# A helical minibinder against a Rhodococcus MarR regulator

The target was a DNA-binding transcriptional regulator of the MarR family from Rhodococcus. Its site combined a largely hydrophobic helical surface with a neighbouring loop flanked by arginines.

Target sequence: MLNDGGGDDLDEWPTGRLLSTAARLVEQAWEQSLRRRGLTHAGVIALHAVAHAPLSQREMARACRVTDQTMSRTVDHLVRGGFVTRAVDPEDERRMRVEITPSGVDAYRRVIELERDDAPGGDSPVAVSDPATLRRLLLEIVRSHSTPRDSPGSTQDRESPPLHEM

Starting binder, 77 residues: SRLEELKNEFLGYDLDEYDEKSALVYLSLWYAFFDYFIELYDAGKLSDDEIEAYEDVFDENYDVYHSVYFRYILPSQ

Backbone model:
């Protein structure tokens, strides 16, 4: 008779399964936090593109490497959320200029803060009783999946094609 | 064609989206494929049927692309 650990008893789960599950739950919490703020990954990436200077929608699409149609939909959503404004470019009436609003800056910065475990009011999805120990143990796991020595700068034989530095 | 080769290299890549080195390769393949598509698109060198076909490939992959970009490019800012 094989051990019937039952899928519901967390104390019986292997550590690797707990880690994988915790990672997915944290990611889901980040996604839900974005949605509550009226943002998607595409929206945050677009806000980043205009964080320091206004751009046309085409310039945003090229910077974000998406089609003009995709960027137009993303910008429409950001305008409805109050995160950017859209106006005709006074020097080229066929271009729309997109500018981040103060609300957009605040929303973008809050997303960055949540990614850093420094969520105001202790709402971080990785909040635990001993965050320093958690971080140390996670780093230990990450480092153990590198080569046993510091990863050398030399290339390794891989099935993946190498990137060309173009 | 070169554009078809770039598409096939991108689509054939076995992404591990939680491995940073794998994700950076994925993004570089996306950039090479997308940038050449845009070059040909802007030059008027693609038929309407070709444009639709390549845009469908991008559309099928935007969610993964945005997730990888969000995870690995934005935190470095």
């Amino acid at each position: 008779m094989l051990n019937d650990g039952g899928g519901d008893d967390l104390d019986e789960w292997p550590t690797g399964r707990l880690l994988s599950t915790a990672a997915r739950l944290v990611e889901q919490a980040w996604e839900q936090s974005l949605r509550r703020r009226g943002l998607t990954h595409a929206g945050v990436i677009a806000l980043h593109a205009v964080a320091h200077a206004p751009l046309s929608q085409r310039e945003m699409a090229r910077a974000c490497r998406v089609t003009d149609q995709t960027m137009s939909r993303t910008v429409d959503h950001l305008v409805r959320g109050g995160f950017v404004t859209r106006a005709v470019d006074p020097e080229d009436e066929r271009r729309m200029r997109v500018e981040i609003t103060p609300s957009g800056v605040d929303a973008y910065r809050r997303v960055i803060e949540l990614e850093r475990d420094d969520a105001p009011g202790g709402d971080s999805p990785v909040a635990v009783s001993d965050p320093a120990t958690l971080r140390r143990l996670l780093l230990e796991i990450v480092r153990s999946h590198s080569t046993p020595r510091d990863s050398p700068g030399s290339t390794q034989d891989r099935e993946s094609p190498p990137l060309h530095e173009m | 064609s070169r554009l078809e080769e770039l598409k096939n290299e991108f689509l054939g890549y076995d992404l591990d989206e939680y491995d940073e080195k794998s994700a950076l390769v994925y993004l570089s393949l996306w950039y090479a494929f997308f940038d050449y598509f845009i070059e040909l698109y802007d030059a008027g060198k693609l038929s309407d049927d070709e444009i639709e076909a390549y845009e469908d490939v991008f559309d099928e992959n935007y969610d993964v692309y945005h997730s990888v970009y969000f995870r690995y490019i934005l935190p470095s800012q």

Binder helix 2 lay against target Arg62 and the Arg65–Thr67 loop, while helix 3 ran from that loop across target His41, Val44, Ile45 and His48. None of these binders was made or assayed, so all structures and outcomes are computed. Each round mutated the parent, meaning the best binder so far.

## The helical surface and the arginine loop

Round 1 tried L27F/Y69M. Binder Leu27 had no stable partner, and Tyr69 rested on target Ile45. Predicted affinity increased, and this variant became the parent. Met69 kept the Ile45 contact, while Phe27 remained unengaged. Flexible methionine may fit that branched side chain better than a ring does, though neither mutation was tried alone.

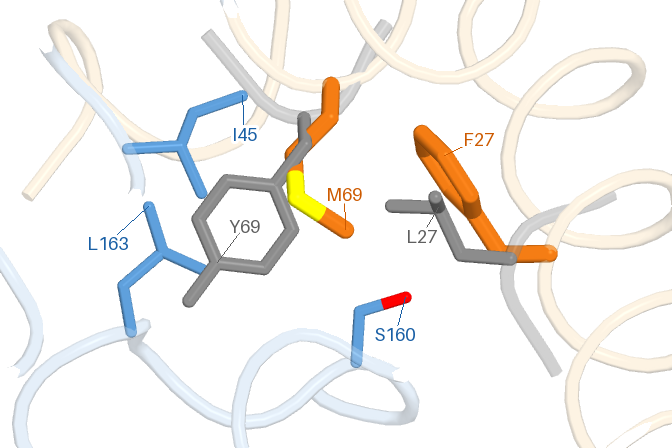
L27F/Y69M near target Ile45, Ser160 and Leu163, with old side chains gray, new ones orange and target residues blue. The close-ups each come from a single predicted structure, whose polar contacts are dashed; a bond that most other predictions lack is treated as absent in the text.

In round 2, R71N/L74W replaced binder Arg71, salt-bridged to target Glu27, and Leu74, seated against target Val44, His48 and Ile112. The modelled interaction got weaker. Trp74 reached further, to target Ile45, Tyr108 and Val111, but Glu27 lost both the bridge and its hydrogen bond from binder Tyr18. The extra packing probably could not repay those polar losses.

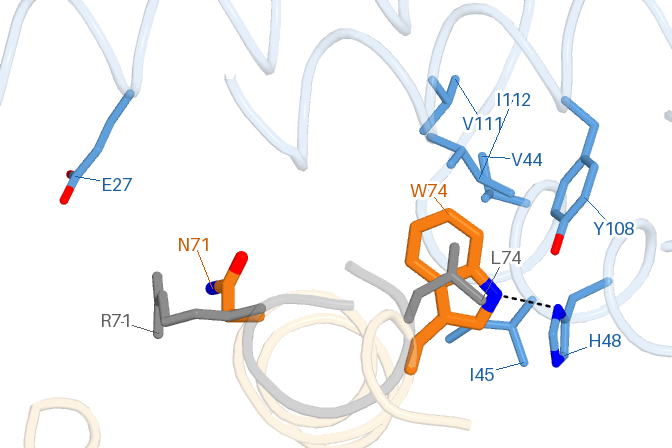
R71N/L74W with target Glu27, Val44, His48 and Tyr108.

Round 3, D35Y/H66Y, changed binder Asp35, which paired with target Arg65, and His66, which lay on target Ala42 and Ile45. The variant ranked far lower. Tyr35 only leaned on Arg65, while Tyr66 kept the histidine's partners and added target Val66. Losing the charge pair is a plausible cause, although the larger ring at 66 may have contributed.

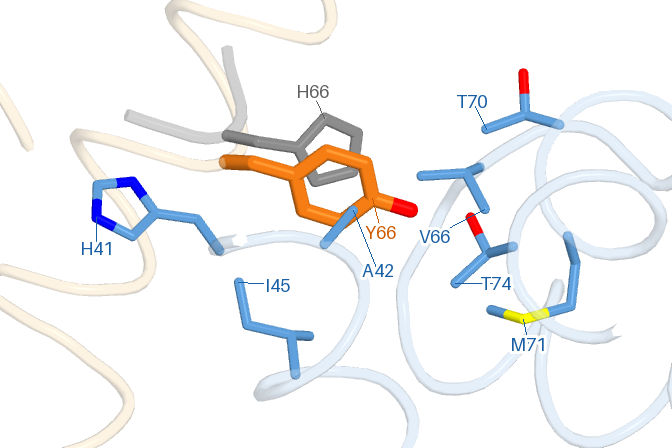
H66Y among target Ala42, Ile45 and Val66.

K21R/F34D followed in round 4. Binder Lys21 grazed target Thr147, and Phe34 covered target Arg65 and Val66. Predicted affinity decreased sharply, and the binder could not be placed reliably. A likely explanation is that aspartate removed the loop's hydrophobic cover and put a charge where shedding water is costly.

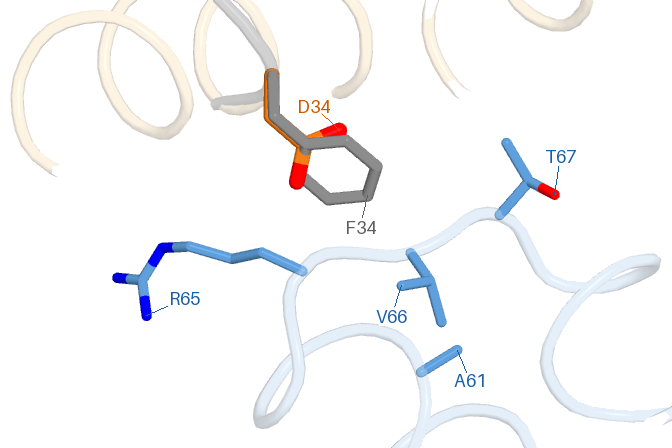
F34D laid onto the parent's pose, beside target Arg65, Val66 and Thr67.

Round 5 introduced E55R/Y65H, where binder Glu55 had touched target Thr67 and Tyr65 had hydrogen-bonded to the backbone of target Cys64. The pair was predicted to be strongly deleterious, leaving no trustworthy pose. Arginine may be unwelcome near this basic stretch of the target, and histidine may be too short to reach the backbone.

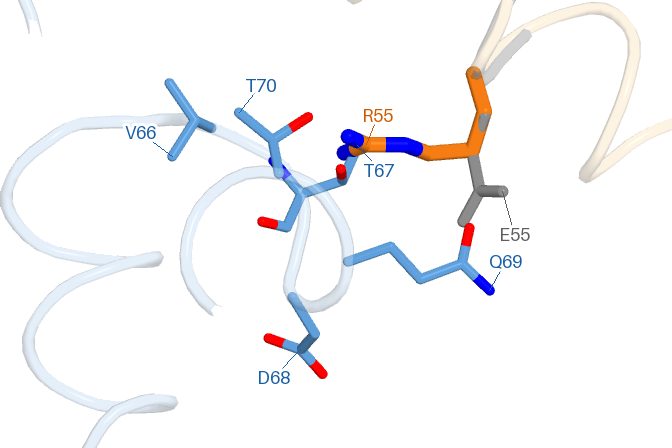
E55R superimposed on the parent's pose, near target Thr67, Asp68 and Gln69.

## The target's tail and the length of binder helix 3

Round 6 combined K21G/I73F at the target's C-terminal tail, where binder Lys21 skimmed target Thr147 and Ile73 met target Leu163. The ranking hardly moved, and the parent stayed. Neither new residue held a lasting contact, suggesting that these tail contacts were worth little.

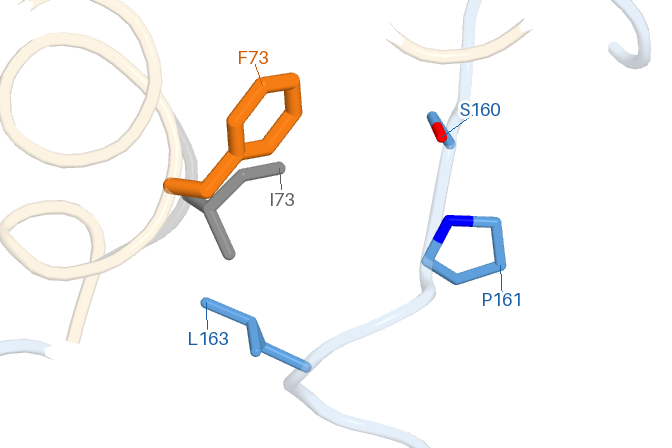
I73F beside target Ser160, Pro161 and Leu163.

In round 7, Y65E/S67L altered binder Tyr65, bonded to the target's Cys64 backbone, and Ser67, in glancing contact with target His41. Predicted affinity decreased. The binder adopted a different pose, with Glu65 hydrogen-bonded to His41 and Leu67 unpartnered. Both rounds that replaced Tyr65 disturbed the pose, so its backbone bond may help set the register.

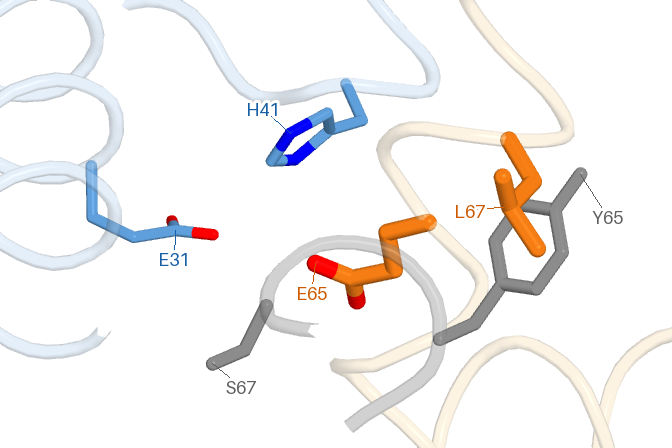
Y65E/S67L near target Glu31 and His41, with the parent laid onto the new pose.

Round 8 made F34Y/L74F, changing the binder's ring on target Arg65 and Val66 and its leucine on target Val44, His48 and Ile112. This was predicted to be neutral and was not retained. Tyr34 preserved the packing and hydrogen-bonded to the backbone of target Ala61 and Val66, while Phe74 traded Ile112 for target Ile45 and Tyr108. Both places seemed to accommodate a somewhat larger side chain without profiting from it.

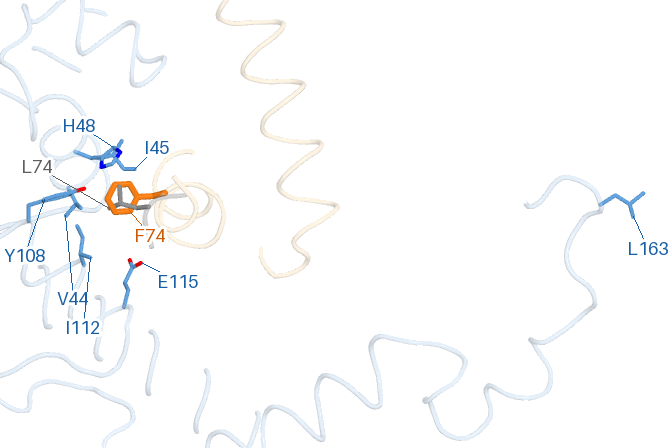
L74F among target Val44, Ile45, His48 and Tyr108.

L24Q/H66Q, in round 9, replaced binder Leu24, which brushed target Ser160, and His66, on target Ala42 and Ile45. Predicted affinity was essentially unchanged, so the parent stood. Gln24 had no regular partner and Gln66 made only faint contacts, but binder Tyr62 and Tyr65 settled against target Val66, perhaps compensating.

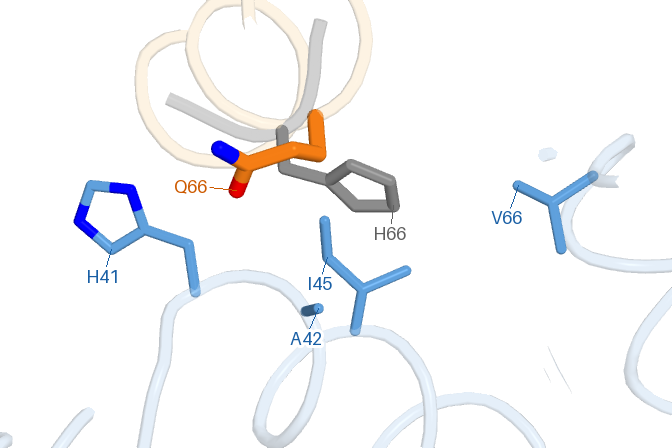
H66Q with target His41, Ala42, Ile45 and Val66.

Round 10 tried E55Q/R71K, at binder Glu55 beside target Thr67 and Arg71 opposite target Glu27. The modelled interaction got much weaker, with no dependable placement of the binder. These conservative changes removed a negative charge and shortened the reach of a positive one, and either could have mattered.

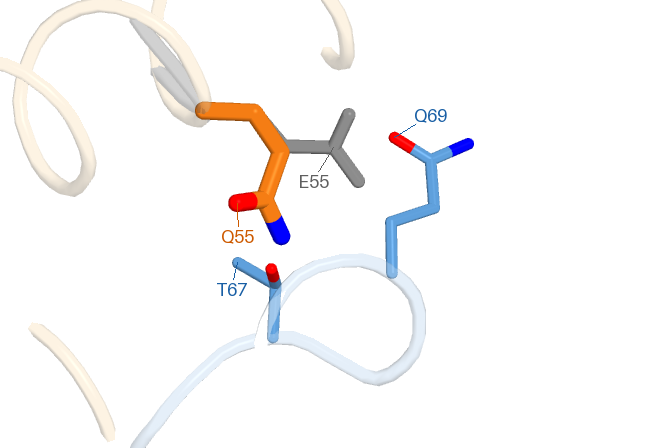
E55Q laid onto the parent's pose, next to target Thr67 and Gln69.

Round 11 brought V25K/S67K. Binder Val25 had no consistent target contact, and Ser67 only just reached target His41. The variant ranked higher and became the parent. Lys67 now lay against His41, as did binder His66, while Lys25 stayed free. Lysine's long stem probably spans a gap that serine cannot, and its charge, which leucine lacked, may suit nearby target Glu27 and Glu31. A contribution from Lys25 cannot be excluded.

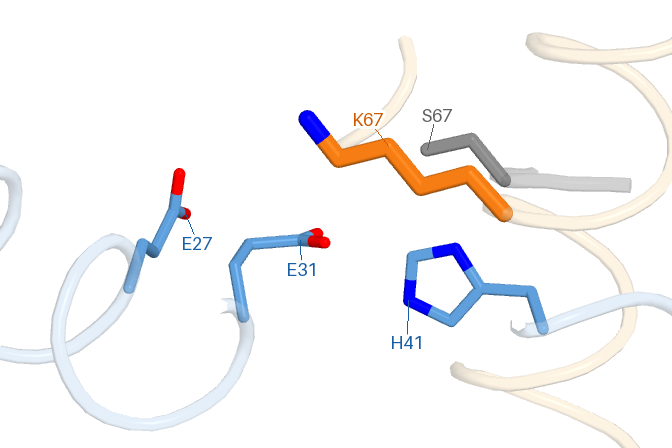
S67K with target Glu27, Glu31 and His41.

In round 12, E55D/M69K changed the binder residues touching target Thr67 and Ile45, respectively. The modelled interaction held level, and neither mutation was kept. Asp55 hydrogen-bonded to Thr67, while Lys69 retained Ile45, touched target Met166 and bonded to the target's Cys64 backbone. Set beside rounds 5 and 10, this suggests that charge matters more than length at binder position 55.

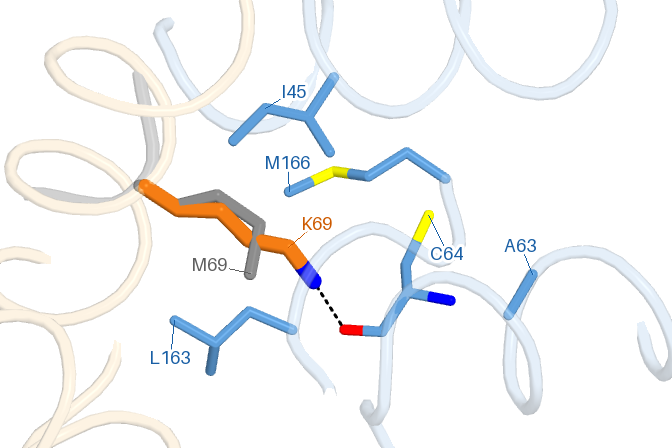
M69K near target Ile45, Cys64 and Met166.

## The rim and the face of binder helix 2

Round 13, F27W/D42E, involved binder Phe27, lightly touching target Ser160, and Asp42, salt-bridged to target Arg62. It was predicted to be deleterious. Yet Glu42 maintained the bridge and Trp27 gained target Leu163, so the contacts do not explain the decline.

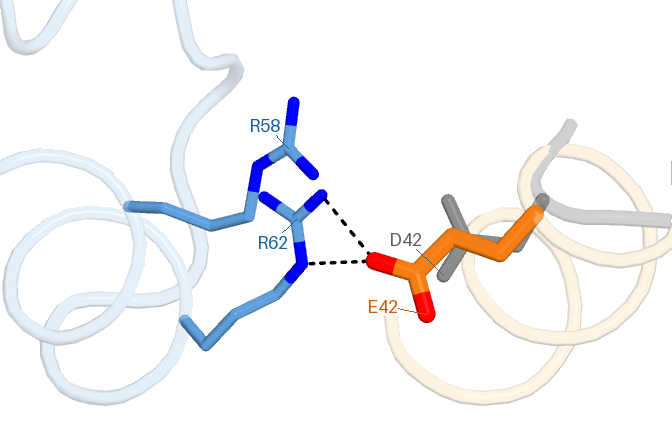
D42E beside target Arg58 and Arg62.

Round 14 tested Y18D/Y72H. Binder loop residue Tyr18 lay against target Glu27 and hydrogen-bonded to it, whereas Tyr72 had no persistent partner. Predicted affinity decreased. Neither replacement engaged the target, and Asp18 may have been repelled by Glu27. The hydrogen bond had also vanished in neutral rounds 6, 8 and 9, so lost packing or the added charge seems the likelier cause.

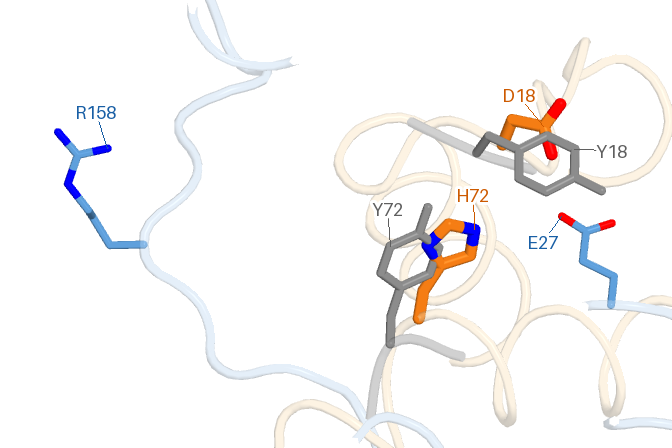
Y18D/Y72H with target Glu27 and Arg158.

K21R/Y62L came in round 15. In this parent, binder Lys21 contacted target Asp150, and Tyr62 sat on target Ala42 and Thr70. The variant ranked alongside the parent without replacing it. Arg21 lay against the like-charged target Arg149, and Leu62 met target Val66 and Thr70, apparently an adequate substitute for the ring. Tolerance of K21R here points toward F34D as the problem in round 4.

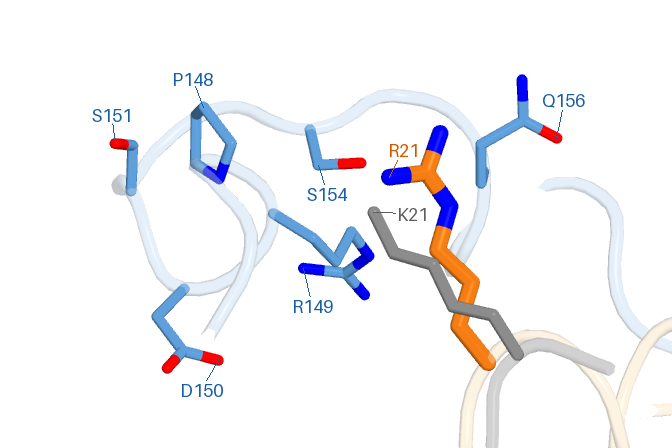
K21R near target Arg149 and Asp150.

Round 16 applied Y31W/M69I to binder Tyr31, on target Arg65, and Met69, on target Ile45. The modelled interaction got weaker. Both replacements kept those partners and reached target Met166, with Trp31 adding target Leu163, but binder Phe34 lost target Thr67. The bulky indole or the branched isoleucine may have upset the fit along the loop.

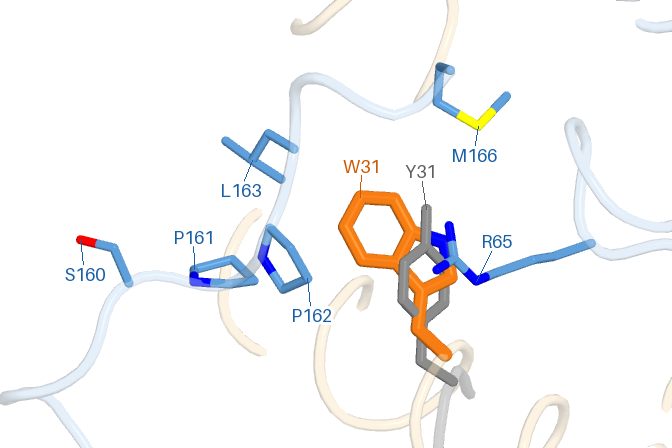
Y31W with target Arg65, Leu163 and Met166.

In round 17, Y31Q/F34Y changed binder Tyr31, against target Arg65, and Phe34, spanning target Arg65 to Thr67. Predicted affinity stayed about the same, and the parent was retained. Gln31 still contacted Arg65, suggesting that a ring is optional there. Tyr34 again bonded to the backbone of target Ala61 and Val66, while binder Leu74 slipped off target Val44 and Ile45, possibly offsetting any gain.

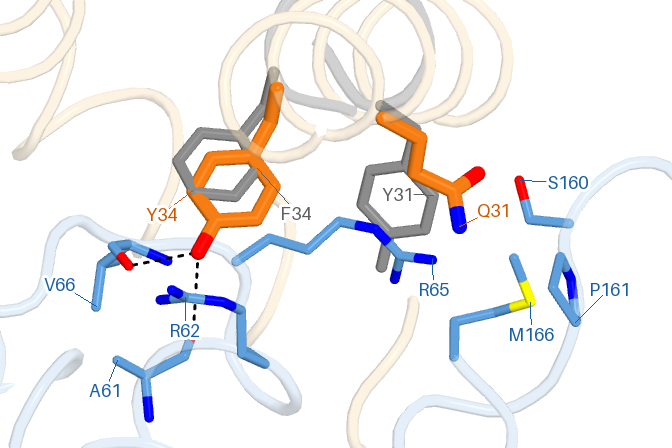
Y31Q/F34Y beside target Ala61, Arg65 and Val66.

## The whole interface

The best design came from round 11 and carried V25K/L27F/S67K/Y69M. It ranked far higher than the start, with a confidently predicted interface.

Its sequence: SRLEELKNEFLGYDLDEYDEKSALKYFSLWYAFFDYFIELYDAGKLSDDEIEAYEDVFDENYDVYHKVMFRYILPSQ

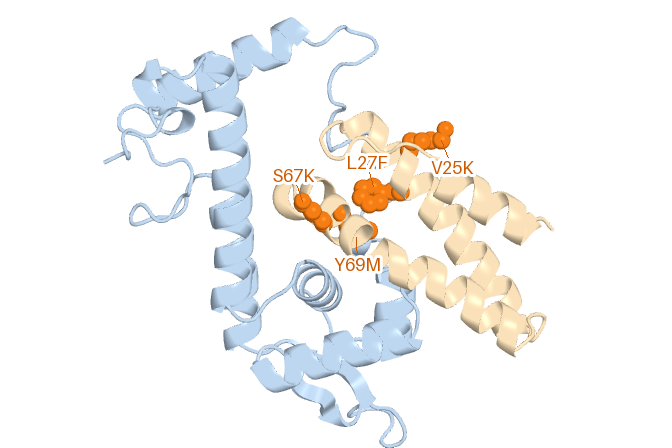
The final complex, with the target pale blue, the binder pale orange and side chains that differ from the start as orange spheres.

Along the target's Arg62–Thr67 stretch, the predictions favored aromatic packing surrounded by acids. That meant a binder with phenylalanine or tyrosine at 34, aspartates at 35 and 42 facing the arginines, either acid at 55, and Trp30 and Tyr65 bonding to the target backbone.

On the helical surface, they favored a flexible, unbranched side chain at binder position 69, lysine at 67, and leucine or phenylalanine at 74. Binder Phe70, never varied, lay against target His41, Val44 and Val111, and designs keeping binder Tyr18 and Arg71 near target Glu27 fared better. Binder positions 21, 24, 62 and 73 appeared more forgiving.

Because mutations came in pairs, these preferences are inferences. The predictions argued against charge at binder position 34, removing the acids at 35 or 55, and replacing Tyr65 or Arg71. They also gave no reward for bulk alone, since every variant that added a tryptophan gained contacts and still ranked lower.